The target is 5-carboxymethyl-2-hydroxymuconate isomerase from Gammaproteobacteria.

Target sequence: MPHCIIEYSATITESLPVEQLMHAVYKGANQSELFAAADIKVRACAYDEFYLPGAEHVFIHVNLKILSGRDLSQRKVLSDSVSNQLERLGIENAAITVEVTKIEKESYVKKITSVA

Starting nanobody, numbered sequentially along the chain: QVQLVESGGGLVQAGGSLRLACIASGRTISDYDMAWFRQAPGKEREFVAAIASSFGITYYGESVKGRFTISRDNAKNTVYLQMNRLKPEDTAVYFCAATDLVITPTLRESDVDFWGQGTQVTVSS

Folding the sequences together gives this model.
Amino acid sequence: MPHCIIEYSATITESLPVEQLMHAVYKGANQSELFAAADIKVRACAYDEFYLPGAEHVFIHVNLKILSGRDLSQRKVLSDSVSNQLERLGIENAAITVEVTKIEKESYVKKITSVA
Amino acid sequence: QVQLVESGGGLVQAGGSLRLACIASGRTISDYDMAWFRQAPGKEREFVAAIASSFGITYYGESVKGRFTISRDNAKNTVYLQMNRLKPEDTAVYFCAATDLVITPTLRESDVDFWGQGTQVTVSS
């Protein structure tokens, strides 16, 4: 079950809604074909304080937390697909980074609650 | 391969309304960002509206904003375009479109991966 966690420079939302960031990450994860679309979870956290060397003015960092069992090639396809959709957004002078973190399948629990 | 088929076009008087439908087959529309484009005689294909596969994101061309509403029904594998307060300038062939790329406010014809065959909308003065 993928958990897609976005950390980003708060000033990005002056010109780009956070929903657009979340949708780009969702779309990239879905296009990797590793997950059912209904299983992809996305959330975002803005940072007011940060330092970036060089010419970058803002950052977007995505951690894709996925169950163990995918090989390196599959994880690279996933990170590439997400980074490509983020680049499509056209944010100037941005550092875009994507990493994939393995969740231990044997200790992972998912429960859904509902009103029946 | 997704196959897109438009319906609901026709002749309508200025000020009237039409609802276009685009039924997809072969793949679910939940995998795509969806859009409508239109092409008037002698003009380039123009962006009309787009809807993301998630997060409720929609965009509209400036000439239709406030008059047209794009929506999707994933259970019916269908995208709709509700067109209200139609003007003669809205006369065009309307095309359903699907893209693998994330939609932006500046979605271009070249960003589209799959097209429908189009449905004619004619608005009489």

Every structure and binding outcome here is a computed prediction, with no measured affinity behind it.

We begin with D33T/T104V. In the binder's CDR1, Asp33 hydrogen-bonds to target His23 and forms a salt bridge with target Lys27, while Thr104 in CDR3 only grazes target Gln20 and Arg88. The model says the pair greatly weakens the interface, so the starting design remains the parent. No reliable bound arrangement emerges. I suspect the lost negative charge, though the replacements are not tested separately.

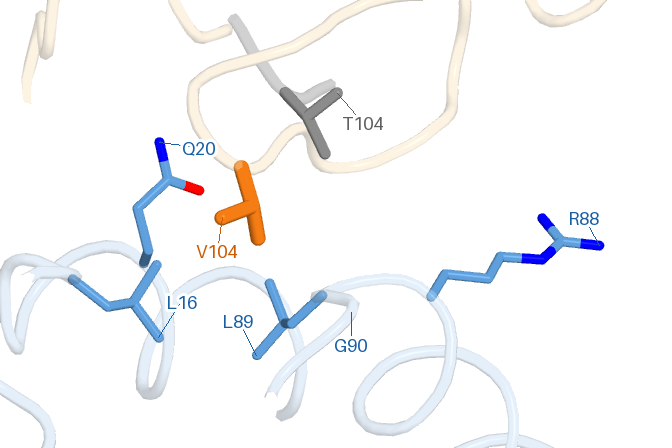
T104V near target Gln20, Arg88 and Leu89, with the old side chain gray, the new one orange and target residues blue. Dashes in these pictures mark polar contacts in a single prediction; a bond that most other predictions lack is treated as absent in the text.

Next, T104I changes that same lightly touching threonine alone. Once it is made, the binder is predicted to grip more tightly, and this becomes the parent. Ile104 now rests against target Arg88. Arginine has a hydrocarbon stem beneath its charged tip, and a larger nonpolar side chain probably covers it better.

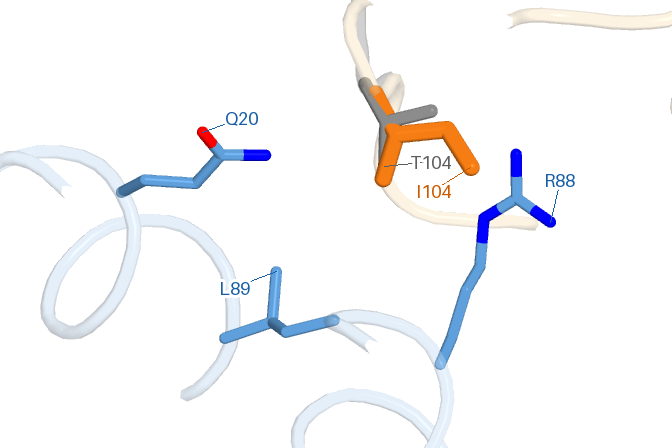
T104I beside target Gln20, Arg88 and Leu89.

In D31V/L107Y, the binder's Asp31 starts out skimming target Lys27, Asn30 and Gln31, and its Leu107 skims target Arg88. The variant shows reduced predicted binding, and we keep the parent. Val31 makes backbone hydrogen bonds to target Lys27 and Gln31, Tyr107 stays peripheral, and binder Asp33 no longer lies snugly against target His23. With contacts both gained and lost, the cause is unclear.

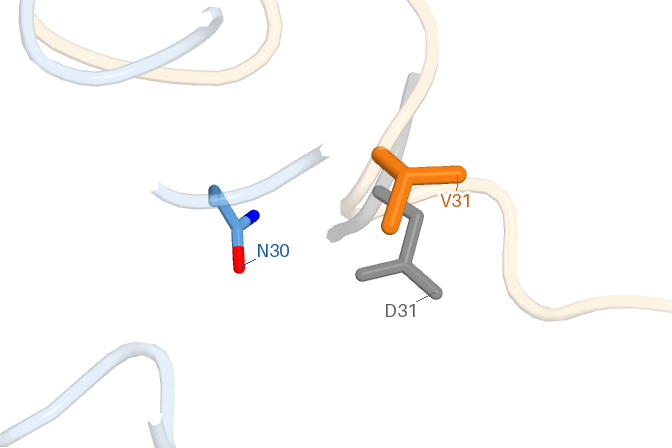
D31V next to target Asn30.

Now consider S30I/D100G. Binder Ser30 just reaches target Asn30, while Asp100 in CDR3 leans on target Gln31 and hydrogen-bonds through its backbone to target Gln85. The pair renders the modelled binder stickier, and both replacements carry forward. Ile30 brushes target Tyr26, Asn30 and Ala37, and Gly100 keeps the backbone bond. Added nonpolar surface or a freer loop could be responsible.

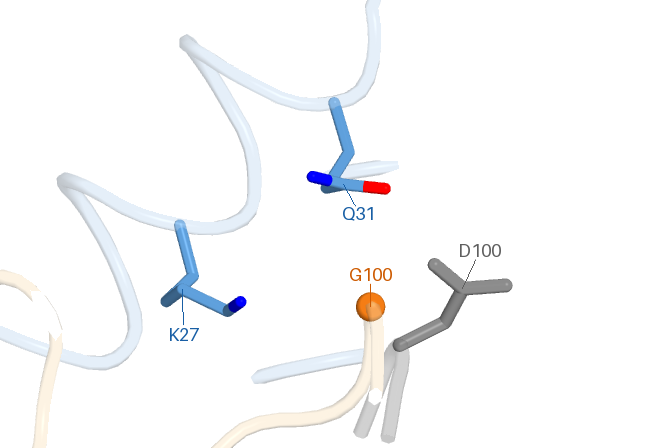
D100G near target Lys27 and Gln31.

I30Y/T99Q changes that lightly engaged isoleucine along with binder Thr99, whose backbone hydrogen-bonds to target Lys27. My guess, from the prediction, is that it weakens binding greatly, so the parent stays. The model cannot place this variant with confidence. Both side chains grow, and either might crowd the interface.

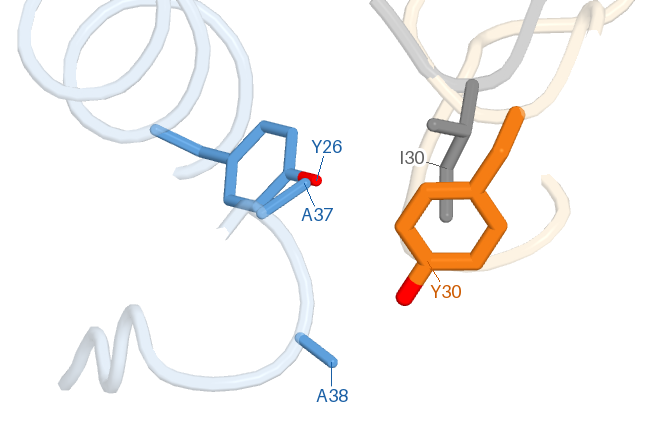
I30Y near target Tyr26, Ala37 and Ala38.

With Y32F/G100V, we alter binder Tyr32, on the fringe of target Lys27, and Gly100, with its backbone bond to target Gln85. So, variant versus parent: they are predicted to bind about the same, and the parent is retained. Phe32 remains marginal, while Val100 keeps the bond and adds contact with target Gln31. Glycine's flexibility therefore seems dispensable, at least alongside Phe32.

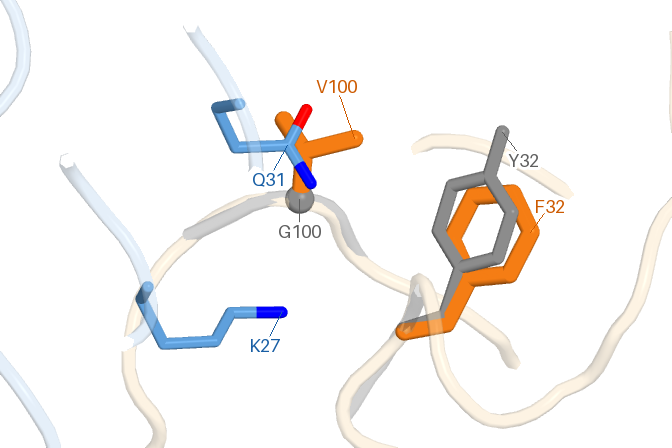
G100V and Y32F with target Lys27 and Gln31.

I30Q is a single replacement where the binder brushes target Tyr26, Asn30 and Ala37. The model says it weakens the interface, and we stay with isoleucine. Gln30 reaches only target Asn30, and a backbone bond to target Gln31 passes from binder Asp31 to Gly100. Even light nonpolar contact with the target's tyrosine and alanine appears useful.

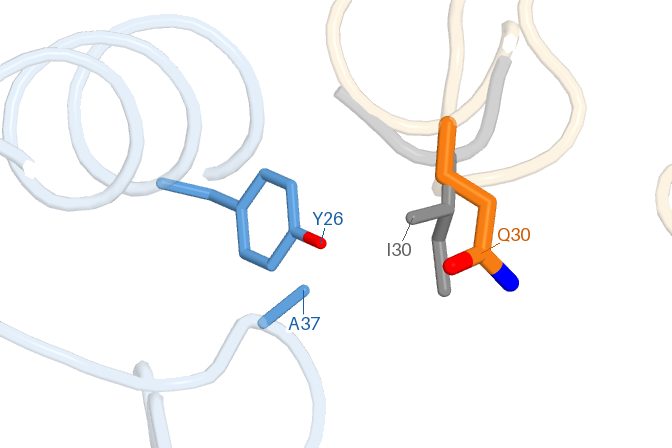
I30Q beside target Tyr26 and Ala37.

I57Q/V102I involves two loops. Ile57 in CDR2 lies across target Glu19, Gln20 and His23. Val102 in CDR3 nestles against target Ala24 and Arg88, its backbone bonding to target Gln85 and Arg88. Once these replacements are made, the predicted grip is far looser, and the parent stands. There is no trustworthy complex to inspect. Polarity at 57 or extra bulk at 102 could each spoil a close fit.

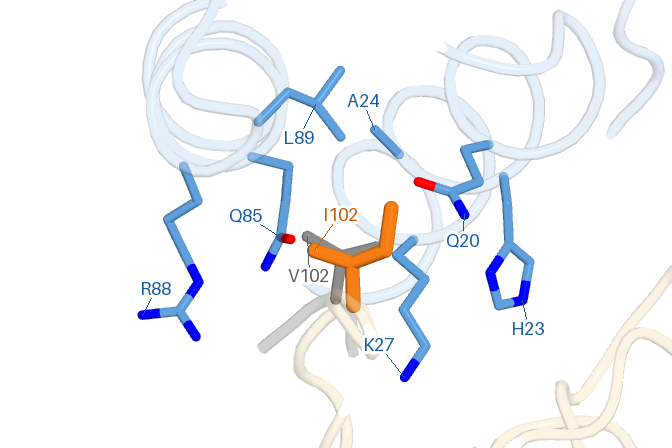
V102I among target His23, Ala24, Gln85, Arg88 and Leu89.

D33E lengthens the binder acid that engages target His23 and Lys27. The variant shows sharply reduced predicted binding and is set aside. Glu33 keeps both the hydrogen bond and the salt bridge, but backbone bonds nearby rearrange, and binder Thr99 loses its bond to target Lys27. I infer that the extra methylene displaces neighbouring loops, so reach matters as well as charge.

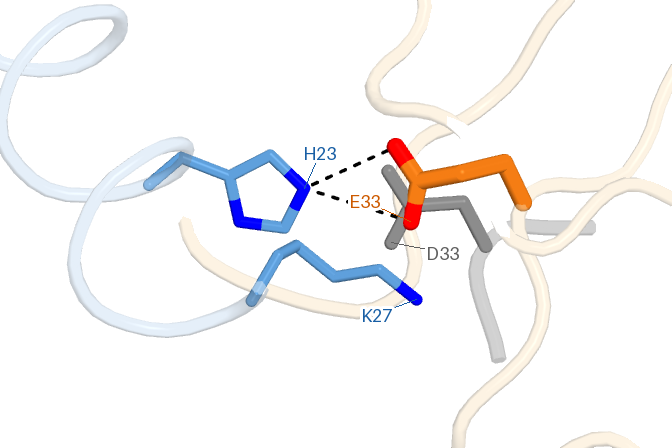
D33E with target His23 and Lys27.

Turning to CDR2, A52K/Y59L replaces Ala52, which sits against target His23, and Tyr59, which hydrogen-bonds to target Gln20. The pair renders the modelled binder much less sticky, leaving the parent in place. No convincing binding mode is found. Lysine may not fit where alanine did, and leucine cannot supply tyrosine's hydrogen bond.

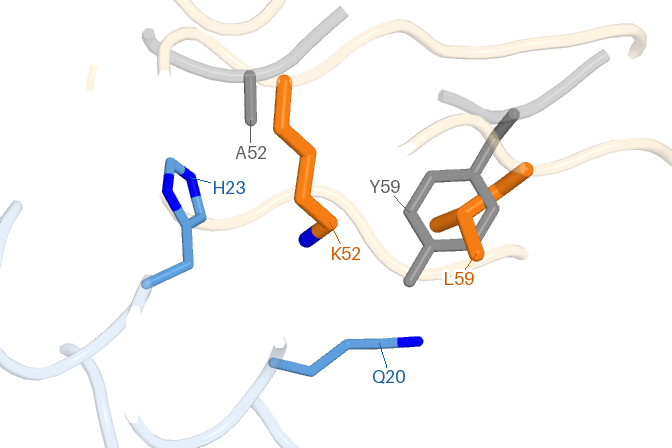
A52K and Y59L near target Gln20 and His23.

In the same loop comes S53N/S54H. Ser53 lightly touches target His23, Tyr26 and Lys27, while Ser54 hydrogen-bonds to that histidine and rests on that tyrosine. Going by the computation, I expect much weaker binding, and the parent is unchanged. Asn53 stays marginal, and His54 bonds to target Tyr26 instead of His23. That exchange may be a poor one, though Asn53 could contribute.

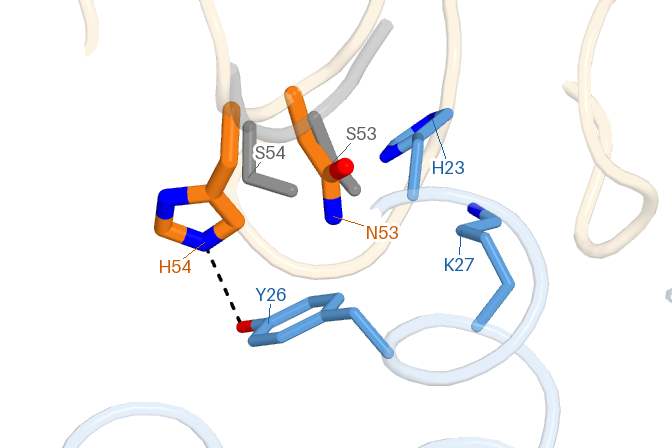
S54H and S53N beside target His23, Tyr26 and Lys27.

F55R/V102N replaces binder Phe55, which covers target Met22, His23 and Tyr26, and Val102, against target Ala24 and Arg88. So, against the parent, the variant is predicted to bind far more weakly, and it is dropped. Its placement is uncertain. Both replacements put polar groups where nonpolar ones sat, and burying those is probably costly.

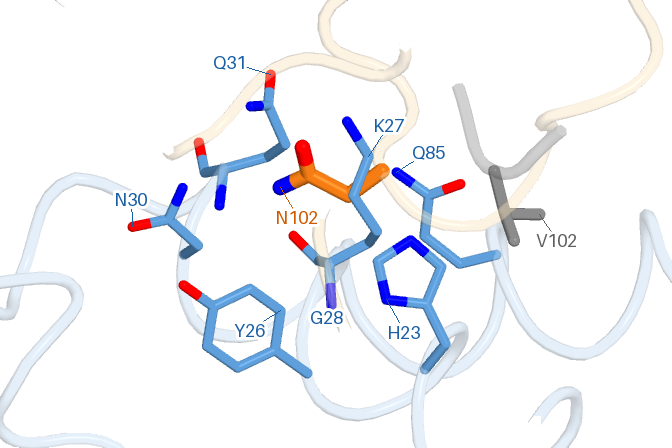
V102N, with the variant laid onto the earlier design's pose, near target His23, Lys27, Gln31 and Gln85.

I30L/S54G revisits binder Ile30, near target Tyr26, Asn30 and Ala37, and Ser54, which engages target His23 and Tyr26. The model says the interface weakens, so neither replacement is kept. Leu30 preserves the light contacts, but Gly54 loses the hydrogen bond and the tyrosine contact. That makes the missing hydroxyl side chain the likelier cause.

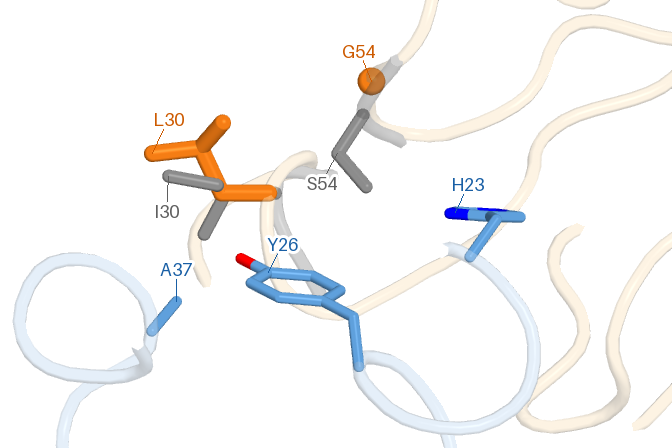
I30L and S54G with target His23, Tyr26 and Ala37.

S54H/V102E again changes the binder serine bonded to target His23, now with the valine against target Ala24 and Arg88. Once both are replaced, the binder is expected to grip far more loosely, and we keep the parent. The model settles on no dependable complex. Despite the nearby arginine, glutamate may be too buried at 102, and His54 is also suspect.

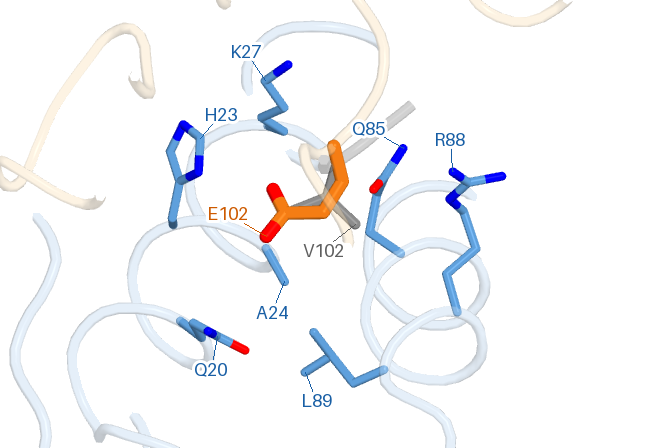
V102E among target Ala24, Lys27, Gln85, Arg88 and Leu89.

For D31T/I57T, note that the parent's Asp31 hydrogen-bonds to target Asn30 and, through its backbone, to target Gln31. Its Ile57 spans target Glu19, Gln20 and His23. The variant shows greatly reduced predicted binding and goes no further. Its docking is too doubtful to read, but threonine could both disturb the bonding at 31 and cover less surface at 57.

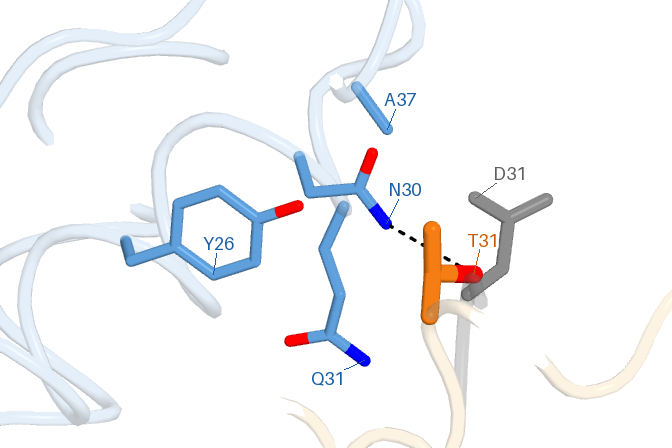
D31T near target Tyr26, Asn30, Gln31 and Ala37.

L101F/L107G changes two CDR3 leucines: Leu101 presses against target Arg88, and Leu107 merely grazes it. The pair renders the modelled binder far less sticky, and the parent holds. Phe101 still meets that arginine, but Gly107 loses touch, and binder Val102 gives up both its packing and its backbone bond to the arginine. A bulkier ring or a floppier loop may have shifted CDR3.

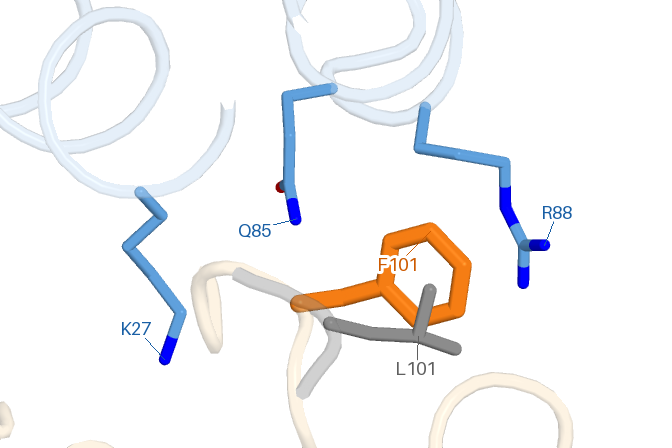
L101F with target Lys27, Gln85 and Arg88.

S54T/T106D pairs the binder serine at target His23 and Tyr26 with Thr106, which has no lasting target contact. My guess, following the model, is that binding strengthens, and both replacements are adopted. Thr54 keeps serine's contacts, while Asp106 stays clear of the target. Binder Phe55 trades target Tyr26 for Glu19, and Val102 gains contact with target Gln85. Threonine's methyl may steady the hydroxyl, but an indirect effect of Asp106 is also possible.

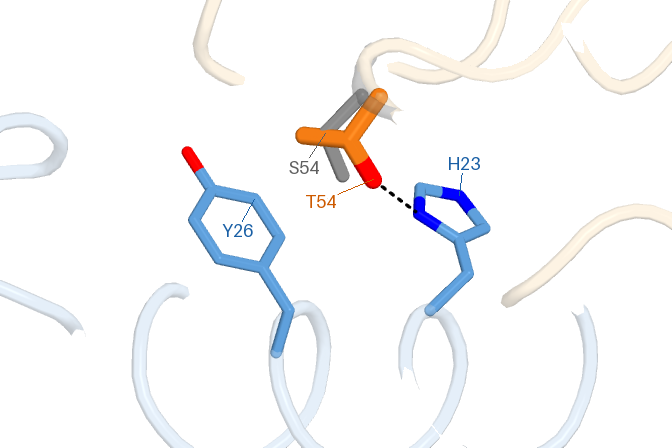
S54T beside target His23 and Tyr26.

That variant, carrying S30I/S54T/D100G/T104I/T106D, is the best overall, with a confidently modelled interface and far better predicted binding than the start.

Final sequence: QVQLVESGGGLVQAGGSLRLACIASGRTIIDYDMAWFRQAPGKEREFVAAIASTFGITYYGESVKGRFTISRDNAKNTVYLQMNRLKPEDTAVYFCAATGLVIIPDLRESDVDFWGQGTQVTVSS

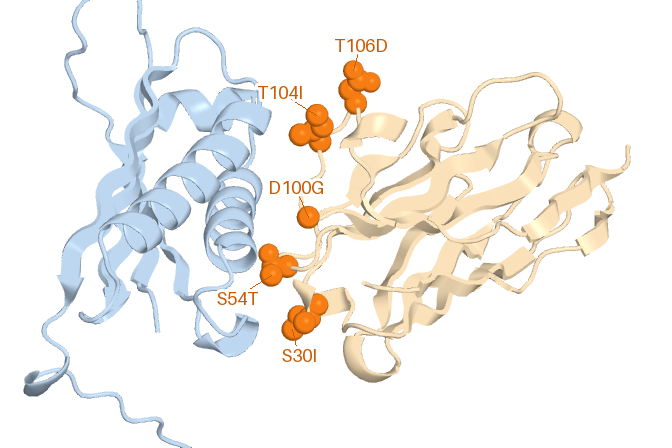
The whole final complex, with the target pale blue, the binder pale orange and side chains that differ from the start as orange spheres.

So what does this target want? Around target His23 and Lys27, the predictions favor a short acid at binder position 33 and a small hydroxyl side chain at 54, with compact Ala52 and nonpolar Phe55 and Ile57 alongside. Binder Asp31 and Tyr59 add hydrogen bonds, and isoleucine suits position 30 better than glutamine.

Around target Arg88, they favor aliphatic side chains at binder positions 101, 102 and 104, with Asp111 supplying a salt bridge. The binder backbone at 99, 100, 102 and 103 bonds to the target's helices, so the shape of CDR3 is probably worth preserving, although 100 seems tolerant of different side chains.

The predictions argue against lengthening Asp33, losing the hydroxyl at 54, adding bulk at 52, 99, 101 or 102, and making 55, 57 or 102 polar. Only the first of these warnings comes from a single replacement, so treat the others as less certain.